Client: The target is an ArsR family transcriptional regulator from a Candidatus Bathyarchaeota archaeon: MASDIMKRLRAAEEAFSNERLRWVIGRRRIILETGEVDEKRLDETISKIAEDEIKRHLIILELKSSGPLTISEISERTGLPVSEVLNHIIALKWRRAVDVVGEKGDEYLFGVLEG

The starting binder is a nanobody: QVQLQESGGGLVQAGGSLRLSCAASGSLSSIYRAGWYRQAPGKEREFVAGIFIFSWQLYADSVKGRFTISRDNAKNTVYLQMNSLKPEDTAVYYCAVTDSESGRLLSIHAEDYDYWGQGTQVTVSS

Where does it sit?

Consultant: On a mostly helical surface, where the target's Ile5, Leu9, Ala12, Phe16 and Ile25 offer hydrophobic contacts among charged residues such as Asp4, Arg28 and Asp43. The binder uses CDR2, CDR3 and some framework. Numbering is sequential along each chain, with no antibody scheme. All structures and binding effects here are computed and would need checking by experiment.

Client: With that design as the baseline, what does His109→Tyr do in CDR3?

Consultant: Predicted binding is weaker. Histidine has no persistent target contact, while tyrosine reaches the target's Leu9. However, the binder's Leu106 loses Leu9, and its Trp56 loses a hydrogen bond to the target's Glu51. The new contact may cost more than it brings.

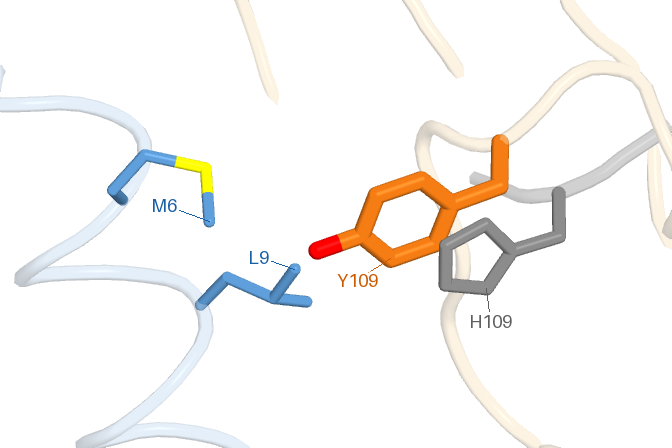
His109→Tyr near the target's Met6 and Leu9, with the old side chain gray, the new one orange and target residues blue. Only one of the repeated predictions is pictured each time, with dashes for its possible hydrogen bonds; the text follows the consensus of the predictions, so the two can differ.

Client: And Ser55→Gly, in CDR2?

Consultant: The variant ranks lower. Serine only grazes the target's Asp43, yet with glycine the complex cannot be placed reliably. Glycine frees the backbone, so it may loosen the loop.

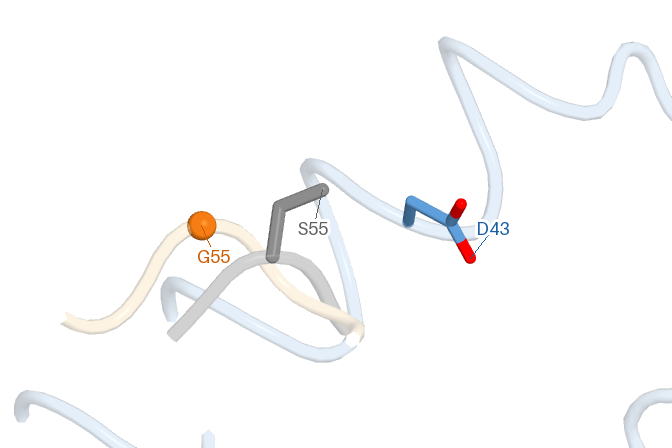
Ser55→Gly beside the target's Asp43.

Client: What about Leu58→Asn in the same loop?

Consultant: Predicted affinity falls sharply, and the binding arrangement becomes uncertain. Leucine rests against the target's Ile5 and Leu9. Asparagine is similar in size but polar, and these hydrocarbon side chains probably leave its amide without hydrogen-bond partners.

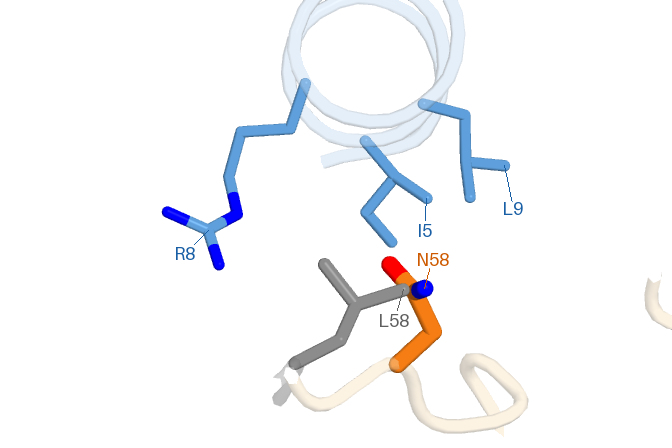
Leu58→Asn with the target's Ile5, Arg8 and Leu9.

Client: How does Trp56→Val fare, also in CDR2?

Consultant: Predicted binding is stronger, so this becomes the baseline. Tryptophan lies against the target's Ala12, Phe16 and Ile54 and hydrogen-bonds to Glu51, whereas valine just brushes Arg8, Ser47, Ala50, Glu51 and Ile54.

The gains appear elsewhere. The binder's Ile53 reaches Phe16 and makes a backbone hydrogen bond to Ser47, and its Ser30 bonds to Arg28. Its Phe54 loses Ile25, but its Lys64 is no longer near the like-charged Arg8. Removing the bulky ring plausibly lets the loop settle better.

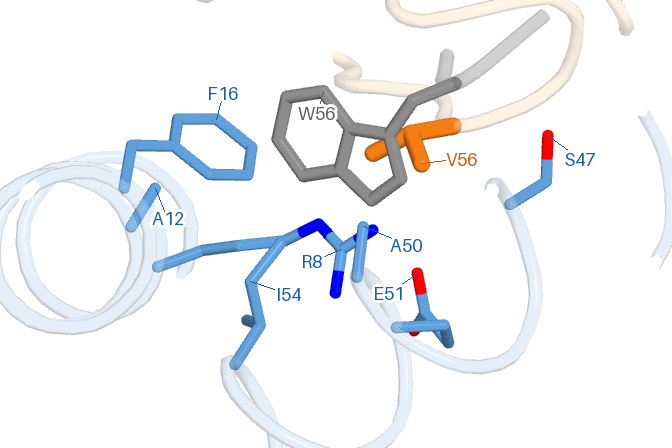
Trp56→Val among target residues including Ala12, Phe16, Glu51 and Ile54.

Client: On that baseline, what about Tyr59→Val in CDR2?

Consultant: Predicted binding is essentially unchanged. Either residue only skims the target's Ile5, so the ring seems to contribute little. The binder's Leu106 loses the target's Ala12 without evident cost, and tyrosine stays.

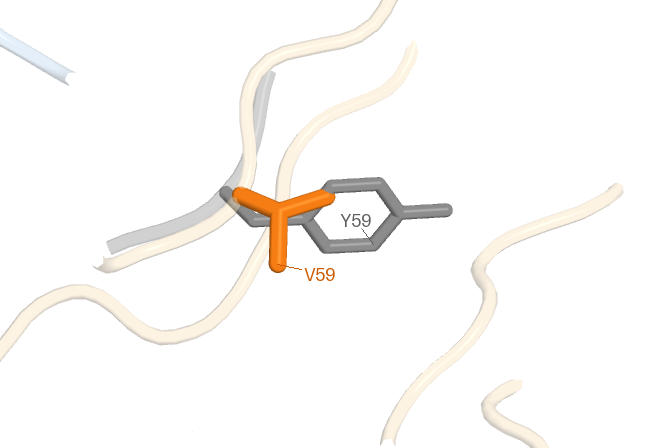
Tyr59→Val, with no target residue near enough to draw.

Client: And Ser107→Leu in CDR3?

Consultant: The modelled interaction gets much weaker. Serine lightly touches the target's Leu9, and leucine might seem a natural partner, but no dependable complex emerges. The loop may lack room for it or need serine's hydroxyl.

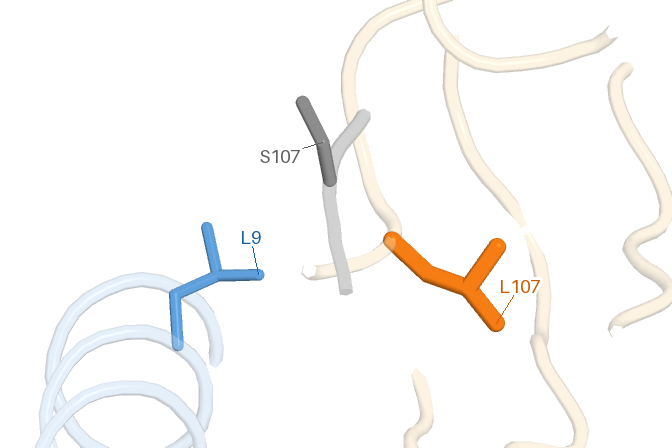
Ser107→Leu next to the target's Leu9.

Client: What happens with Phe54→Ser in CDR2?

Consultant: This ranks far lower, with no trustworthy docking arrangement. Phenylalanine lies against the target's Arg28, Asp43 and Ile46. Even charged residues have carbon segments that a ring can cover, and serine is probably too small and polar to replace that surface.

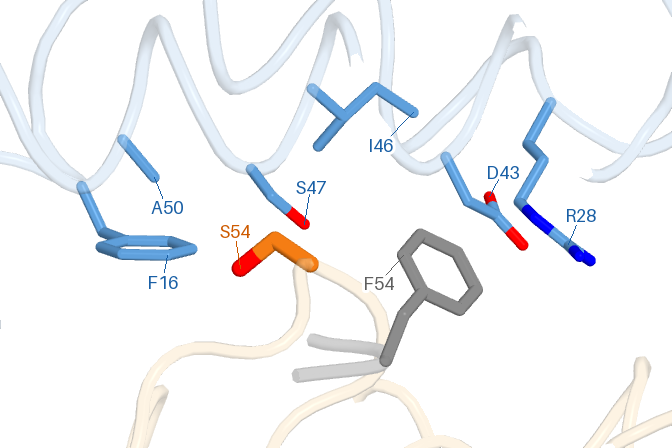
Phe54→Ser with target residues including Arg28, Asp43 and Ile46.

Client: How about Ser107→Arg?

Consultant: Predicted binding is reduced. Serine's light touch on the target's Leu9 goes, and arginine finds no lasting partner. The binder's Leu106 gains the target's Glu13, but its Ser30 loses the hydrogen bond to Arg28. With both leucine and arginine faring worse, I infer that this position prefers something small.

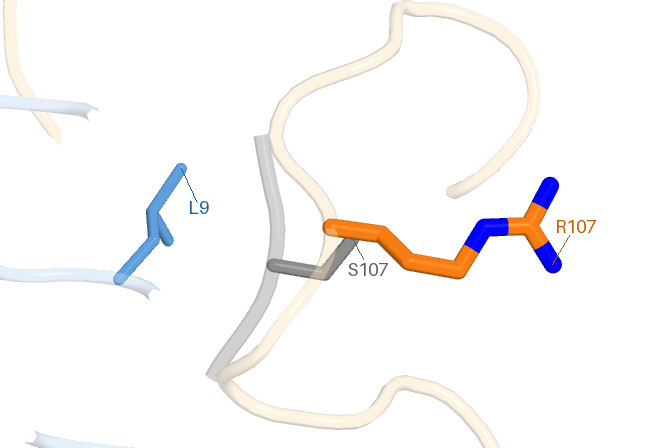
Ser107→Arg near the target's Leu9.

Client: What does Ser30→Gly do in CDR1?

Consultant: It ranks about level, so serine stays. Glycine gives up the hydrogen bond to the target's Arg28 and makes no stable contact. CDR2 shifts too: Phe54 trades the target's Arg28 and Asp43 for Ile25 and takes over the backbone bond to Ser47 from Ile53, while Val56 settles against the target's Ile54. These changes may offset each other.

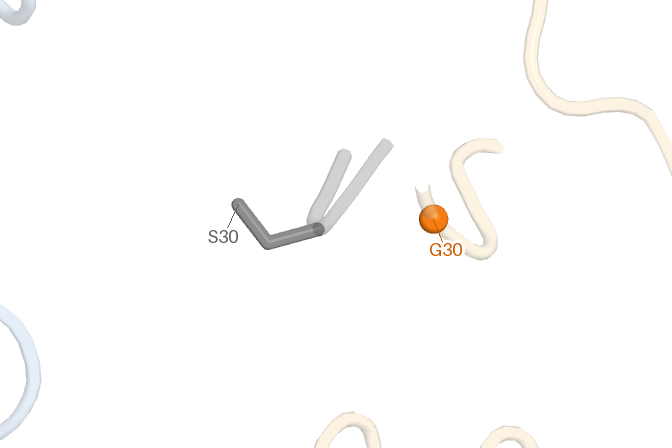
Ser30→Gly, with the old binder overlaid on the new pose and no target residue near enough to draw.

Client: And Ser55→Arg?

Consultant: Predicted affinity drops steeply. In the current baseline, serine hydrogen-bonds to the target's Ser47 through both backbone and side chain. With arginine, the binder's placement is unreliable, perhaps because so long a residue cannot fit. Given the glycine result too, serine seems to offer a useful mix of small size, backbone restraint and a hydroxyl.

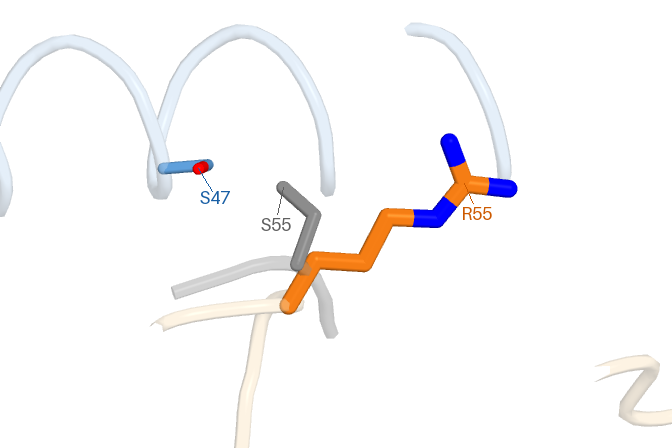
Ser55→Arg beside the target's Ser47.

Client: What about Tyr59→Trp?

Consultant: There is no appreciable change in predicted binding, and the baseline stands. Tryptophan, like tyrosine and valine, makes only glancing contact with the target's Ile5, which suggests a peripheral position.

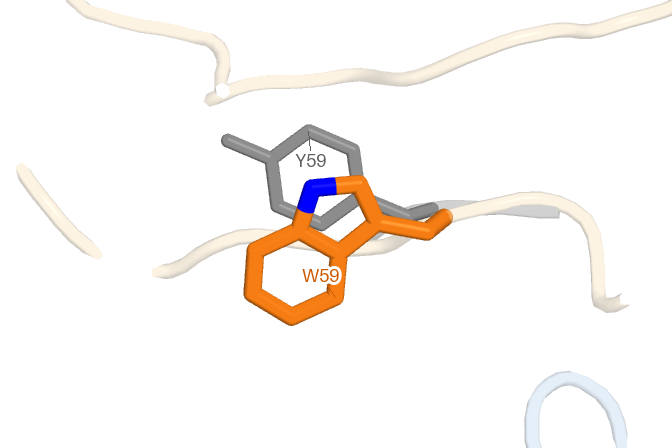
Tyr59→Trp, with no target residue within drawing range.

Client: And Leu106→Tyr in CDR3?

Consultant: Predicted binding is far weaker. Leucine nestles against the target's Ala12 and Phe16, while the tyrosine variant has no well-defined bound position. A longer, rigid ring with a polar tip may not fit this hydrophobic spot.

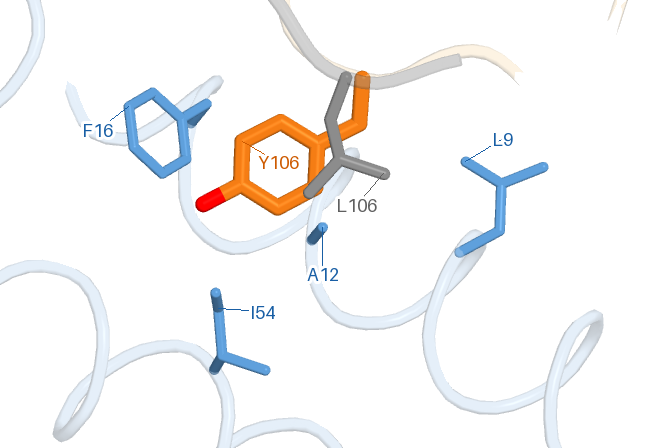
Leu106→Tyr with the target's Leu9, Ala12, Phe16 and Ile54.

Client: How does Leu58→Phe compare?

Consultant: Predicted affinity rises, and the mutation joins Val56 in the baseline. Leucine here contacts the target's Arg8 and Leu9, and phenylalanine keeps both while adding Ala12. Alongside the asparagine result, this suggests the position rewards a broad nonpolar surface.

Elsewhere, the binder's Ser29 backbone replaces Ser30 in bonding to Arg28, and its Leu106 gains Glu13. Its Ile53 loses the bond to Ser47, and its Phe54 loses Ile46.

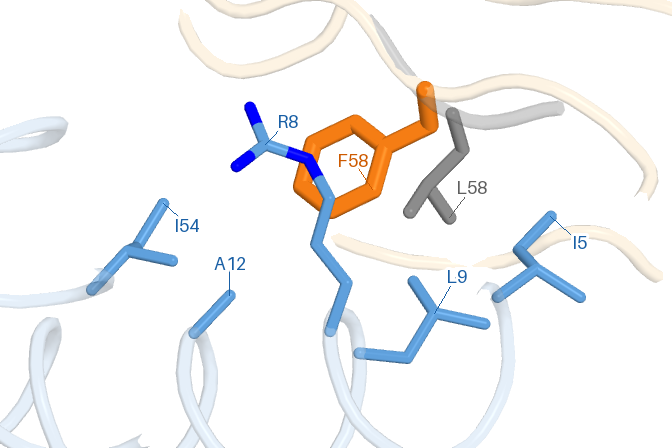
Leu58→Phe among target residues including Arg8, Leu9 and Ala12.

Client: What about Ile53→Met in CDR2?

Consultant: The modelled interaction gets stronger, so methionine is carried forward too. Both residues contact the target's Phe16 and Ile25, so their partners alone don't explain the gain. A flexible, unbranched chain may fit them more comfortably. The binder's Phe58 also takes up the target's Ile5 as framework Phe47 releases it, and framework Asn73 meets the target's Glu39.

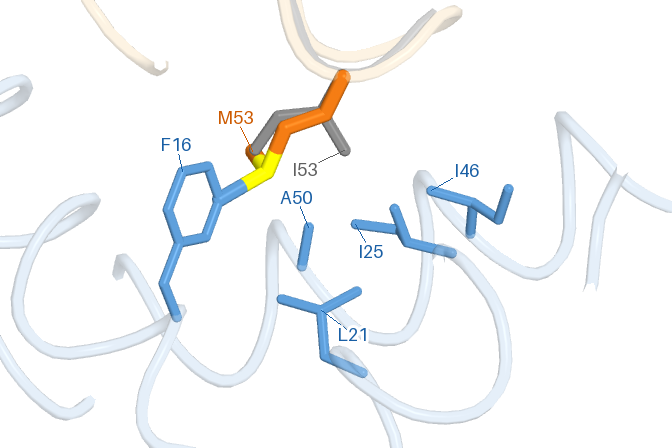
Ile53→Met with target residues including Phe16, Leu21 and Ile25.

Client: And Leu106→Val?

Consultant: That variant ranks lower. Leucine now touches the target's Ala12 and Glu13, while the shorter valine touches Leu9 and Ala12. The binder's Lys64 also loses its salt bridge to the target's Asp4. Leucine's reach may help seat the whole binder.

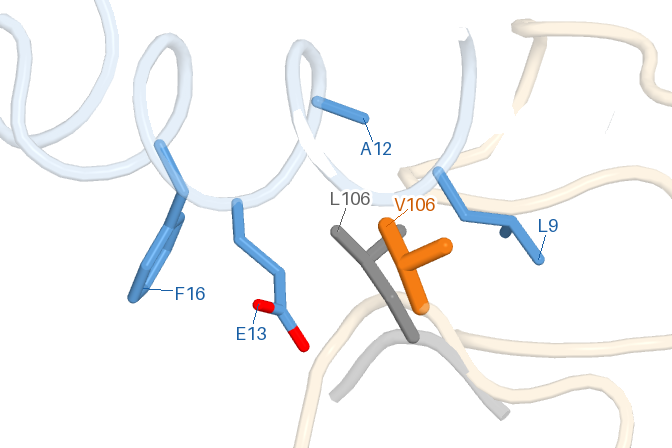
Leu106→Val near the target's Leu9, Ala12, Glu13 and Phe16.

Client: What if position 56 reverts, with Val56→Trp?

Consultant: Predicted binding is greatly reduced. Valine still only brushes the target around Ser47, Glu51 and Ile54, but with tryptophan no convincing complex forms in the prediction. The starting design does accommodate this ring, so context appears to matter. Met53 and Phe58 may now leave less room, though this variant cannot separate their effects.

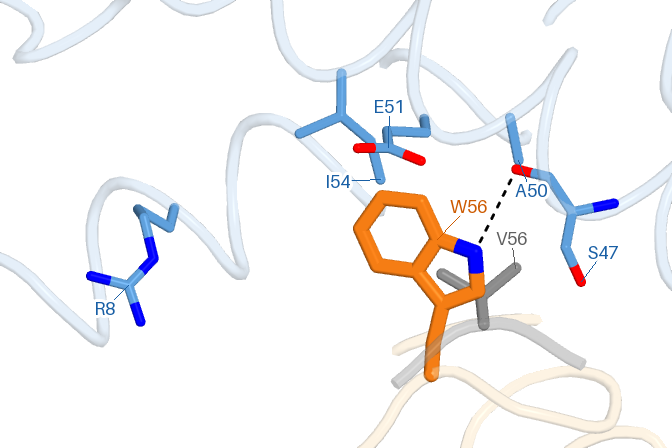
Val56→Trp with the target's Arg8, Ser47, Ala50, Glu51 and Ile54.

Client: And Leu106→Ile?

Consultant: Predicted affinity falls. Isoleucine keeps the target's Ala12 but loses Glu13. The binder's Phe52 also loses Leu9, and Ile5 passes from its Phe58 back to its Phe47. Isoleucine matches leucine in size but branches next to the backbone, as valine does, so shape probably matters as well as hydrophobicity.

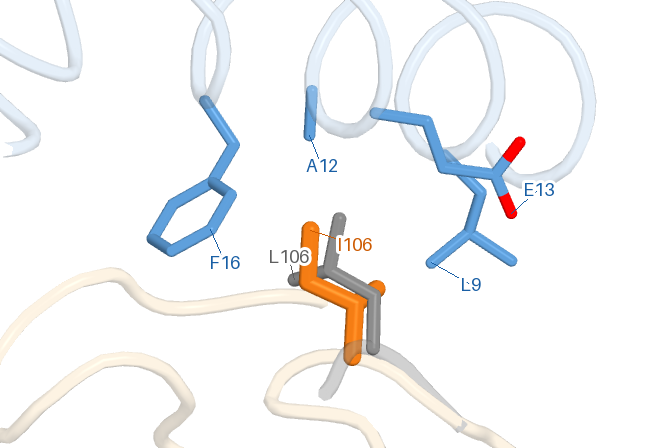
Leu106→Ile beside the target's Leu9, Ala12, Glu13 and Phe16.

Client: Which design comes out best overall?

Consultant: The one combining Ile53→Met, Trp56→Val and Leu58→Phe, all in CDR2. Its predicted binding is much stronger than the starting design's, and its interface is modelled with confidence.

Its sequence is: QVQLQESGGGLVQAGGSLRLSCAASGSLSSIYRAGWYRQAPGKEREFVAGIFMFSVQFYADSVKGRFTISRDNAKNTVYLQMNSLKPEDTAVYYCAVTDSESGRLLSIHAEDYDYWGQGTQVTVSS

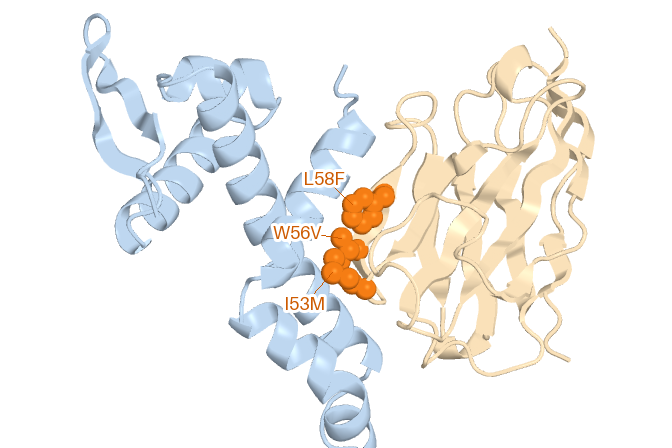
The whole final complex, with the target pale blue, the binder pale orange and side chains that differ from the start as orange spheres.

Client: So what does this target want from a binder?

Consultant: The predictions favor well-fitted hydrophobic side chains at the center. In the binder, that means an aromatic ring at 58 over the target's Ile5, Arg8, Leu9 and Ala12, a flexible methionine at 53 against Phe16 and Ile25, and phenylalanine at 54 against Arg28. In CDR3, leucine is preferred at 106, by Ala12 and Glu13. The binder's Phe52, Leu105 and Ile108 add contacts with Leu9 or Phe16, although no variant tests them.

Polar contacts complete the interface: the binder's Ser29 with Arg28 and Glu39, its Asn73 with Glu39, the backbone of its Gln57 with Arg8, and its Asp61 and Lys64 around Asp4. Small residues are favored nearby, with valine at 56, serine at 107, and serine at 55, which now hydrogen-bonds to the target's Asp43 backbone. Positions 30 and 59 tolerate the mutations tried.

The predictions argue against bulky replacements at 55, 56 and 107, glycine at 55, small polar residues at 54 and 58, and tyrosine at 109. At 106, they disfavor both tyrosine and side chains that branch next to the backbone.